Side-chain swaps in a minibinder against SecB

The starting design was a 94-residue minibinder with both strands and helices, and it had no reliably modelled position on its target, the protein-export chaperone SecB from Neisseriales. All structures and binding effects described here came from computer prediction, not from bench measurements.

Target sequence: MKIKLIRTFAEEFSLSSLNEDLERDEISFTTFTAASSFSPSRFFIGFNLTLRIEEQNQFAVKYLAEFESDSEATPEVLENNSFVQVNAPAIAYPFLRAFIATIMLNAGYEPPMLPAVNFQALYQKRVSSKNKDNT

Starting binder: MRVLRIEVSSKNGDPPFDMSLREDEDPKKPKELVFEEGNGPPDFSGKIAEAFASLLNLPFNSPEFKEKLKQVIEVIKELAKEEGLDPVDIKIEQ

This is the structural model for those sequences.
Amino acid sequence: MKIKLIRTFAEEFSLSSLNEDLERDEISFTTFTAASSFSPSRFFIGFNLTLRIEEQNQFAVKYLAEFESDSEATPEVLENNSFVQVNAPAIAYPFLRAFIATIMLNAGYEPPMLPAVNFQALYQKRVSSKNKDNT
Amino acid sequence: MRVLRIEVSSKNGDPPFDMSLREDEDPKKPKELVFEEGNGPPDFSGKIAEAFASLLNLPFNSPEFKEKLKQVIEVIKELAKEEGLDPVDIKIEQ
């Protein structure tokens, strides 16, 4: 399978007062995969990220990376493909990191340190949860 | 079209992981970042792909690109060492 990064963009983002549900030094981070409804060979890798900014604020973003595949990108194919679920997020993550750094600098904050992410571990955990649900 | 291709393979017989950064001679066309699935460990290939993707925003063959490429090669070697794949064969084609 070959994939090509087409573009990255923030679908939405906000800087706001700290939400009480976000623990003090914490980051909330999830990934998702979506087939494109506009092309049978395109898909998105999405990031939902919320992080604390200094003492009183939080930043939240839904960030997307669009990929084109050399094969058909149905939801079933995407979900079961470790290259898509591990390598595609790993490719897109530096762009999210750069976006956040740029936005935070322009907003008058020090750029936050994003953690290293083990996308293989995230995928393995998701697959294990599905097997428990007997899918 | 100008192409930087990096192929990483291990003495342990792990299959190659292949990445290319492609720049069309038409300056209006965007750079392309293409990854081909290998049979290597997904975590290792994902970290290498992340390092390689850092080159996308730099003008091809600029001094900044050349310096970053050296850093990317060193990152690949260090990641391979951490994964117990050292020594690795790194093929670079331009």

Each mutant carried one or more swaps in the binder and was compared with the parent, meaning the best design up to that point.

The mutant E32W/E36D/A49L was predicted to weaken binding. It changed two glutamates on the binder's third strand and enlarged an alanine in its first helix. Neither it nor the starting design docked convincingly, so there were no contacts to explain the difference, and the swaps were dropped.

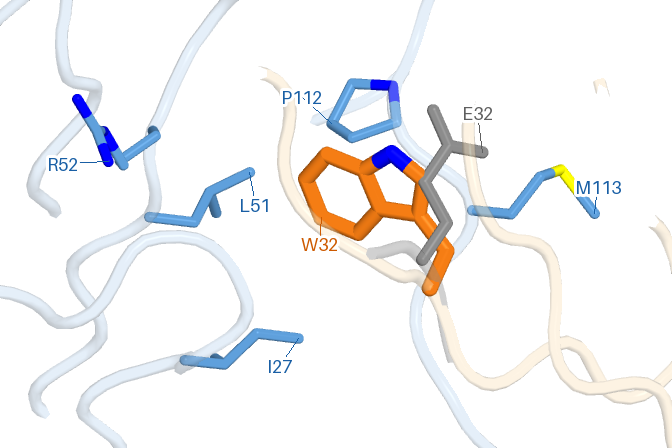
E32W with the old binder laid onto the new pose, near target Ile27, Leu51, Arg52, Pro112 and Met113, with the old side chain gray, the new one orange and target residues blue. Each close-up shows one of several predicted models, with close polar atoms joined by dashes; the description keeps to bonds found in a majority of the models.

M19V/G40F was predicted to strengthen binding and became the parent. The binder now took up a defined position, with its third strand paired along the target's N-terminal strand. Val19, on the binder's second strand, made no lasting contact, and Phe40, in a loop, only grazed target Asn87. So little contact does not explain the gain, and neither swap was tried alone.

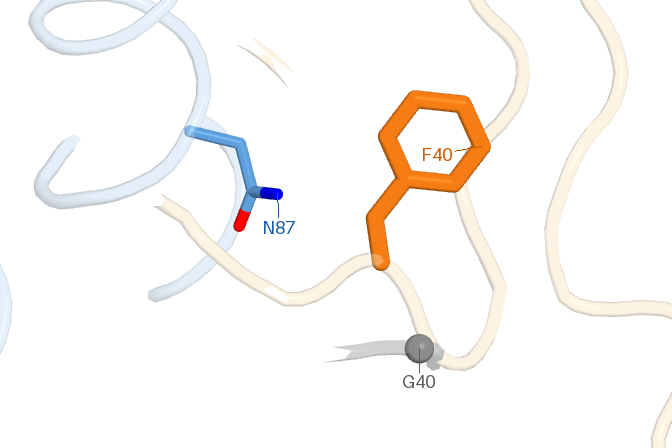
G40F beside target Asn87, with the old binder laid onto the new pose.

For E32R/F35L/F40W, the prediction was much weaker binding. In the parent, binder Glu32 formed a salt bridge with target Lys4, while Phe35, on the same strand, made a backbone hydrogen bond to target Ile3 and packed against Ile91. The mutant had no dependable pose. Charge reversal at 32 and a smaller side chain at 35 were both plausible causes, though the larger loop ring could also have contributed.

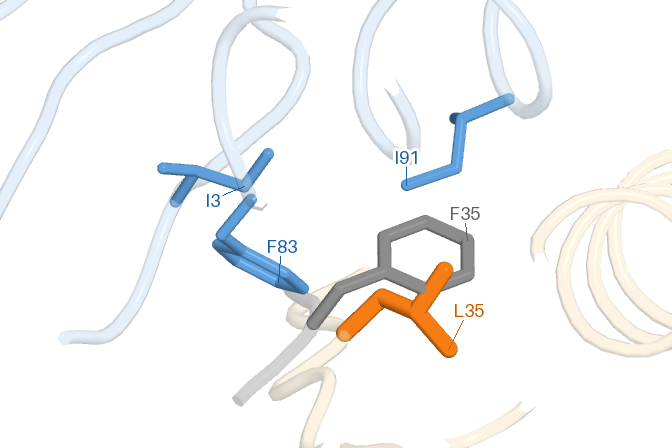
F35L near target Ile3, Phe83 and Ile91, with the mutant laid onto the parent's pose.

E32A/E36A/P41N was expected to weaken binding. Binder Glu32 had paired with target Lys4, its strand neighbor Glu36 had rested against Lys2, and loop residue Pro41 had brushed Asn87. After the swaps, the binder could not be placed with confidence. Removing two acids from beside a lysine-bearing strand may have cost electrostatic attraction.

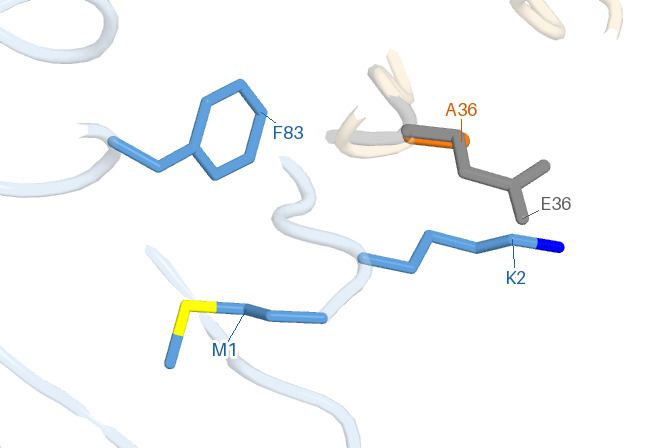
E36A with target Met1, Lys2 and Phe83.

Predicted binding weakened sharply with E32W/F35W/E37L. Besides replacing the binder's partners for target Lys4 and Ile91, this mutant changed Glu37, just past the third strand, which had hydrogen-bonded to target Met1 through the backbone and packed against Met1 and Phe83. No reliable pose remained. Two bulky tryptophans may have fitted poorly along the paired strand, but the effects could not be separated.

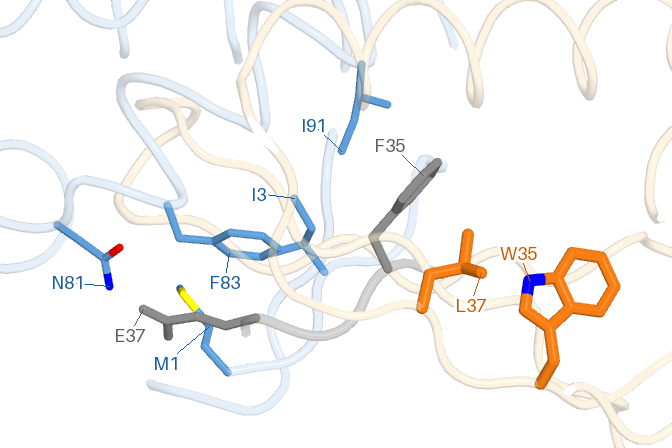
F35W and E37L laid onto the parent's pose, near target Met1, Ile3, Asn81, Phe83 and Ile91.

The single swap S45V was predicted to strengthen binding. Ser45, in the binder's first helix, had made a hydrogen bond to target Asn87. Valine gave that up and packed against both Asn87 and Ile91, which suggests that nonpolar contact with this helical surface was worth more than the polar bond. Val45 was carried forward.

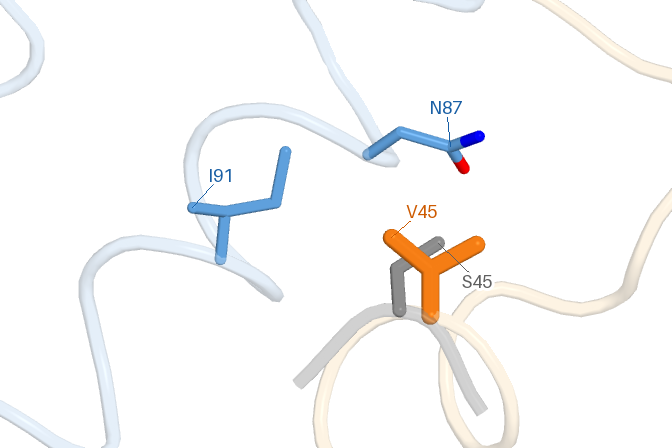
S45V with target Asn87 and Ile91.

On its own, E32W greatly weakened predicted binding. Binder Glu32 had both lain against target Lys4 and balanced its charge, and with tryptophan there the binder no longer had a trustworthy pose. The lost salt bridge and the ring's bulk were both possible reasons.

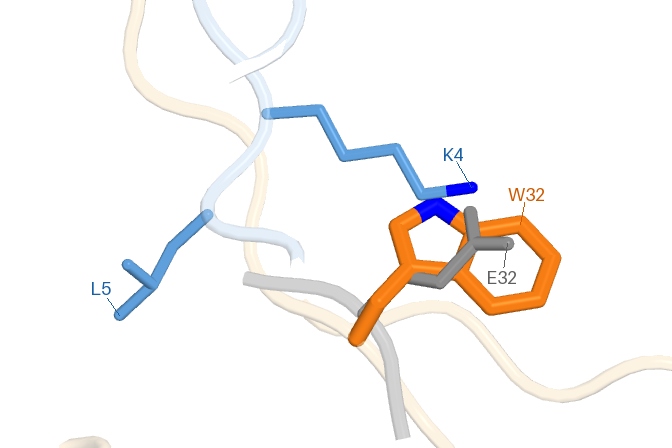
E32W with target Lys4 and Leu5.

L33Y/E37F/F40L was also predicted to weaken binding by a wide margin. Leu33, on the binder's third strand, had made a backbone hydrogen bond to target Leu5 and packed on Phe95. Glu37 had held the Met1 end of the pairing, and Phe40 had lightly touched Asn87. The mutant docked differently, with none of the new residues in steady contact. Aromatic rings near both ends of the pairing may have disturbed it.

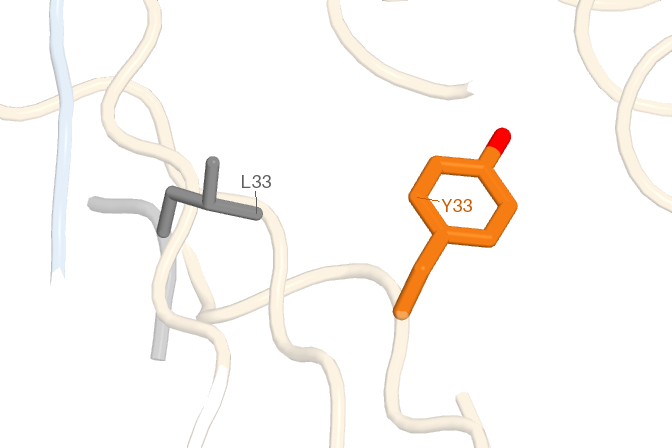
L33Y with the old binder laid onto the new pose and no target residue near enough to draw.

With E32A alone, binding was predicted to weaken severely. Binder Ala32 still packed against target Lys4 but could not form the salt bridge, and Val45 lost its contact with Asn87. Since a small neutral residue and a large one had each done badly here, the likeliest requirement was the negative charge.

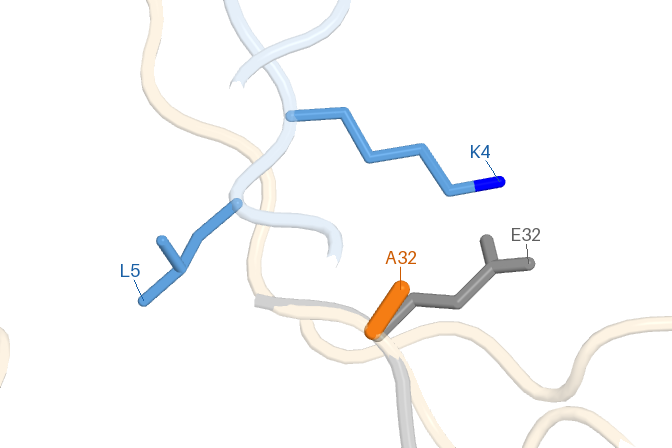
E32A with target Lys4 and Leu5.

P41G/P42A/V45Y was predicted to strengthen binding, and all three swaps passed into the parent. In the binder's loop, Gly41 just reached target Asn87, where proline had no steady contact in the parent. Ala42, early in the first helix, packed on target Val86 as proline had. Tyr45 kept valine's contacts with Asn87 and Ile91 and added Phe83. A ring covering more of this largely nonpolar patch was a reasonable explanation, although removing two prolines could also have helped.

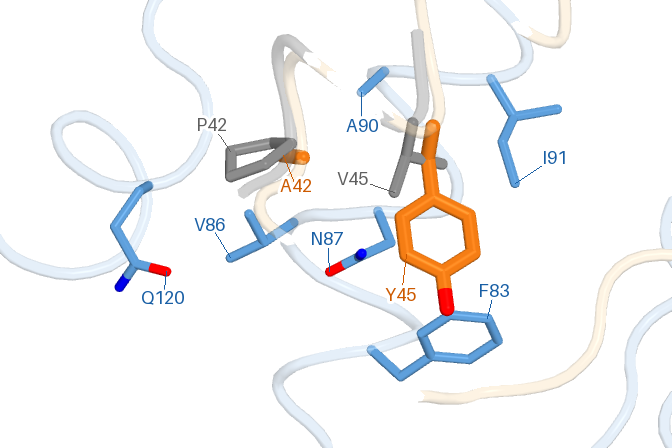
V45Y and P42A with target Phe83, Val86, Asn87, Ala90, Ile91 and Gln120.

Weaker binding was predicted for P30Q/E50R. Glu50, in the binder's first helix, had packed on target Pro94 and formed a salt bridge with Arg97. Arg50 packed against both but put two positive charges together, a likely penalty. In a binder loop, Gln30 lost proline's faint contact with target Ile6. Elsewhere, binder Arg22 was no longer close to the like charge of target Lys2, but the parent still fared better.

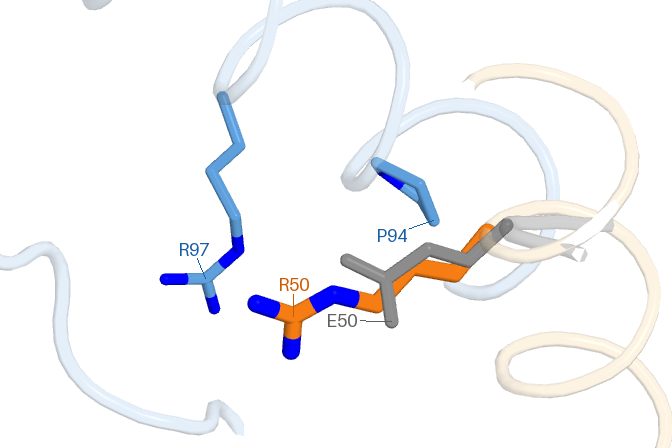
E50R with target Pro94 and Arg97.

The pair E37R/A42V was predicted to weaken binding substantially. The parent's contacts from Glu37 to target Met1 and Phe83, and from Ala42 to Val86, gave way to an uncertain pose. Arginine may have been unwelcome beside the target's positively charged N-terminal strand, or the branched valine may have suited the helix poorly.

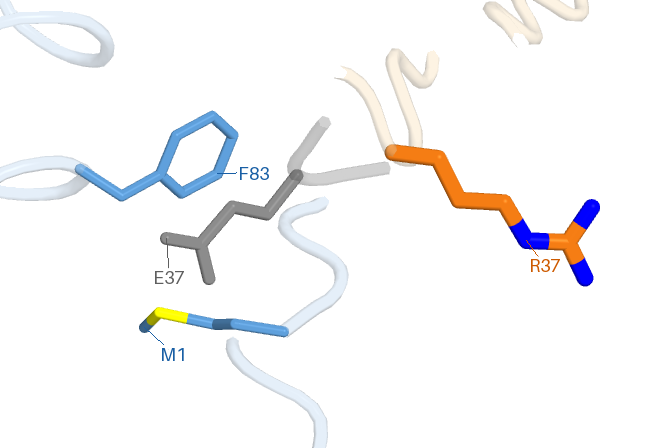
E37R near target Met1 and Phe83, with the mutant laid onto the parent's pose.

R22E/S54P strengthened predicted binding and became the parent. Arg22, on the binder's second strand, had sat near the like charge of target Lys2, whereas Glu22 formed a salt bridge with Lys4. Binder Glu32 also gained packing against target Ile6. Position 54, in the first helix, had no steady target contact as serine or proline. The contacts therefore pointed to repulsion being replaced by attraction, though an indirect effect of the proline was not excluded.

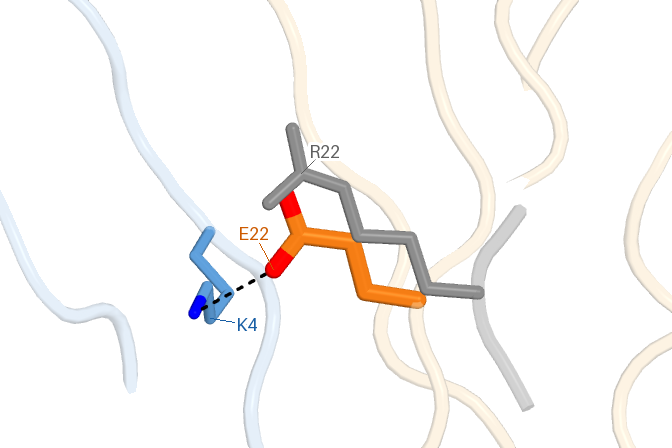
R22E with target Lys4.

F35G was predicted to weaken binding drastically. Binder Phe35 had joined two parts of the site, with its backbone bonded to target Ile3 and its ring against helical Ile91. With glycine, no credible pose was found. Glycine can still make backbone hydrogen bonds, so the probable causes were the missing nonpolar packing and a more flexible strand.

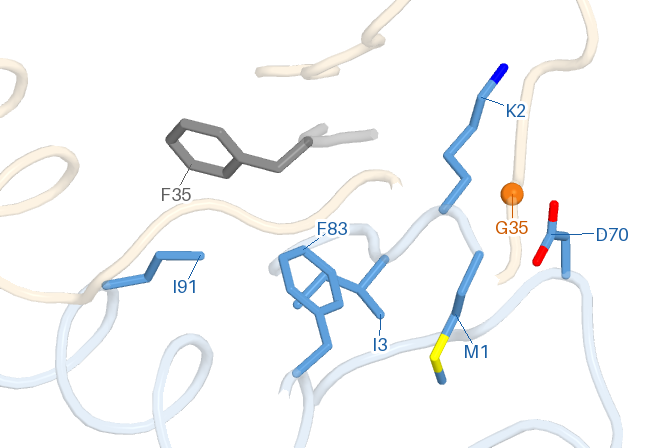
F35G laid onto the parent's pose, near target Met1, Lys2, Ile3, Asp70, Phe83 and Ile91.

Binding was expected to weaken greatly with E32R/V34L/E50W. On the binder's third strand, Arg32 exchanged glutamate's salt bridge and packing for positive charge near target Lys4 and Arg42. Leu34 touched target Lys4, where valine had touched Lys2 as well. In the binder's helix, Trp50 packed on target Pro94 and Ala98 but could not form the salt bridge to Arg97. Losing both charge pairs probably outweighed any new packing.

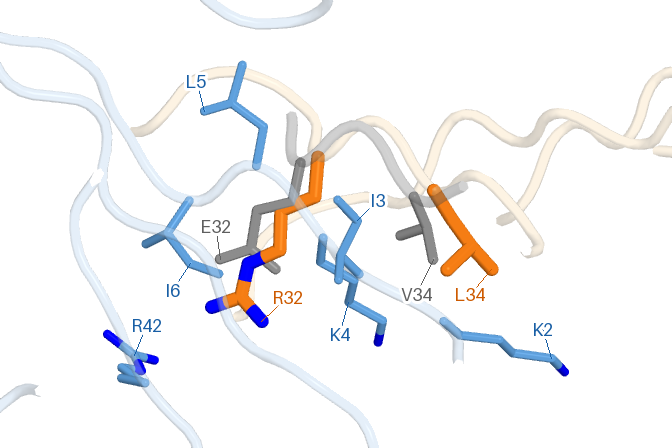
E32R and V34L with target Lys2, Ile3, Lys4, Leu5, Ile6 and Arg42.

E32R/F35K brought a large predicted weakening of binding, and the mutant could not be docked reliably. It replaced the binder's acidic partner for target Lys4 and its aromatic partner for Ile91 with basic residues. Repulsion at the first position and a charge against nonpolar surface at the second would both fit the earlier single swaps.

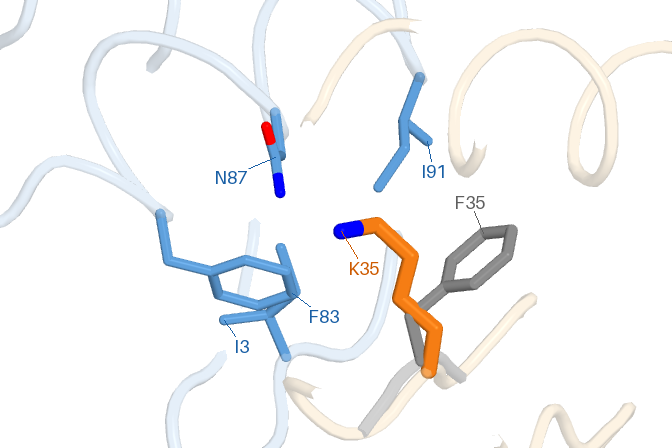
F35K near target Ile3, Phe83, Asn87 and Ile91, with the mutant laid onto the parent's pose.

The best design overall was the parent established by R22E/S54P, which differed from the start by M19V/R22E/G40F/P41G/P42A/S45Y/S54P. It was predicted to bind far more strongly than the starting design, through a confidently modelled interface.

Final binder: MRVLRIEVSSKNGDPPFDVSLEEDEDPKKPKELVFEEGNFGADFYGKIAEAFAPLLNLPFNSPEFKEKLKQVIEVIKELAKEEGLDPVDIKIEQ

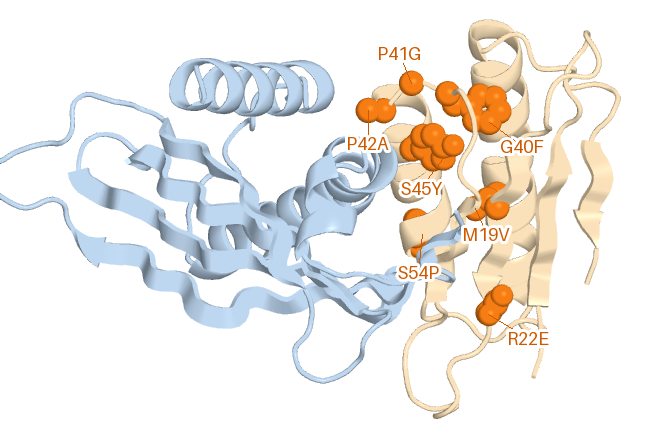
The final complex, with the target pale blue, the binder pale orange and side chains that differ from the start as orange spheres.

Against this target, the predictions favored a binder that paired with the N-terminal strand and covered the helical surface beside it. Binder Leu33, Phe35 and Glu37 made backbone hydrogen bonds to target Leu5, Ile3 and Met1, while Val34 packed on Lys2 and Lys4. Acids were favored opposite the target's positive charges, with Glu22 and Glu32 facing Lys4 and Glu50 facing Arg97. The helical surface suited nonpolar or aromatic side chains: binder Phe35 and Ala49 on Ile91, Tyr45 across Phe83, Asn87 and Ile91, and Ala53 and Leu56 on Phe95, although these last two were never varied.

Single swaps gave the firmest guidance, which was to keep glutamate at 32 and phenylalanine at 35, and to prefer nonpolar packing to serine's hydrogen bond at 45. Combined swaps also argued, less directly, against basic residues facing the target's lysines and arginines, and against extra bulk along the paired strand.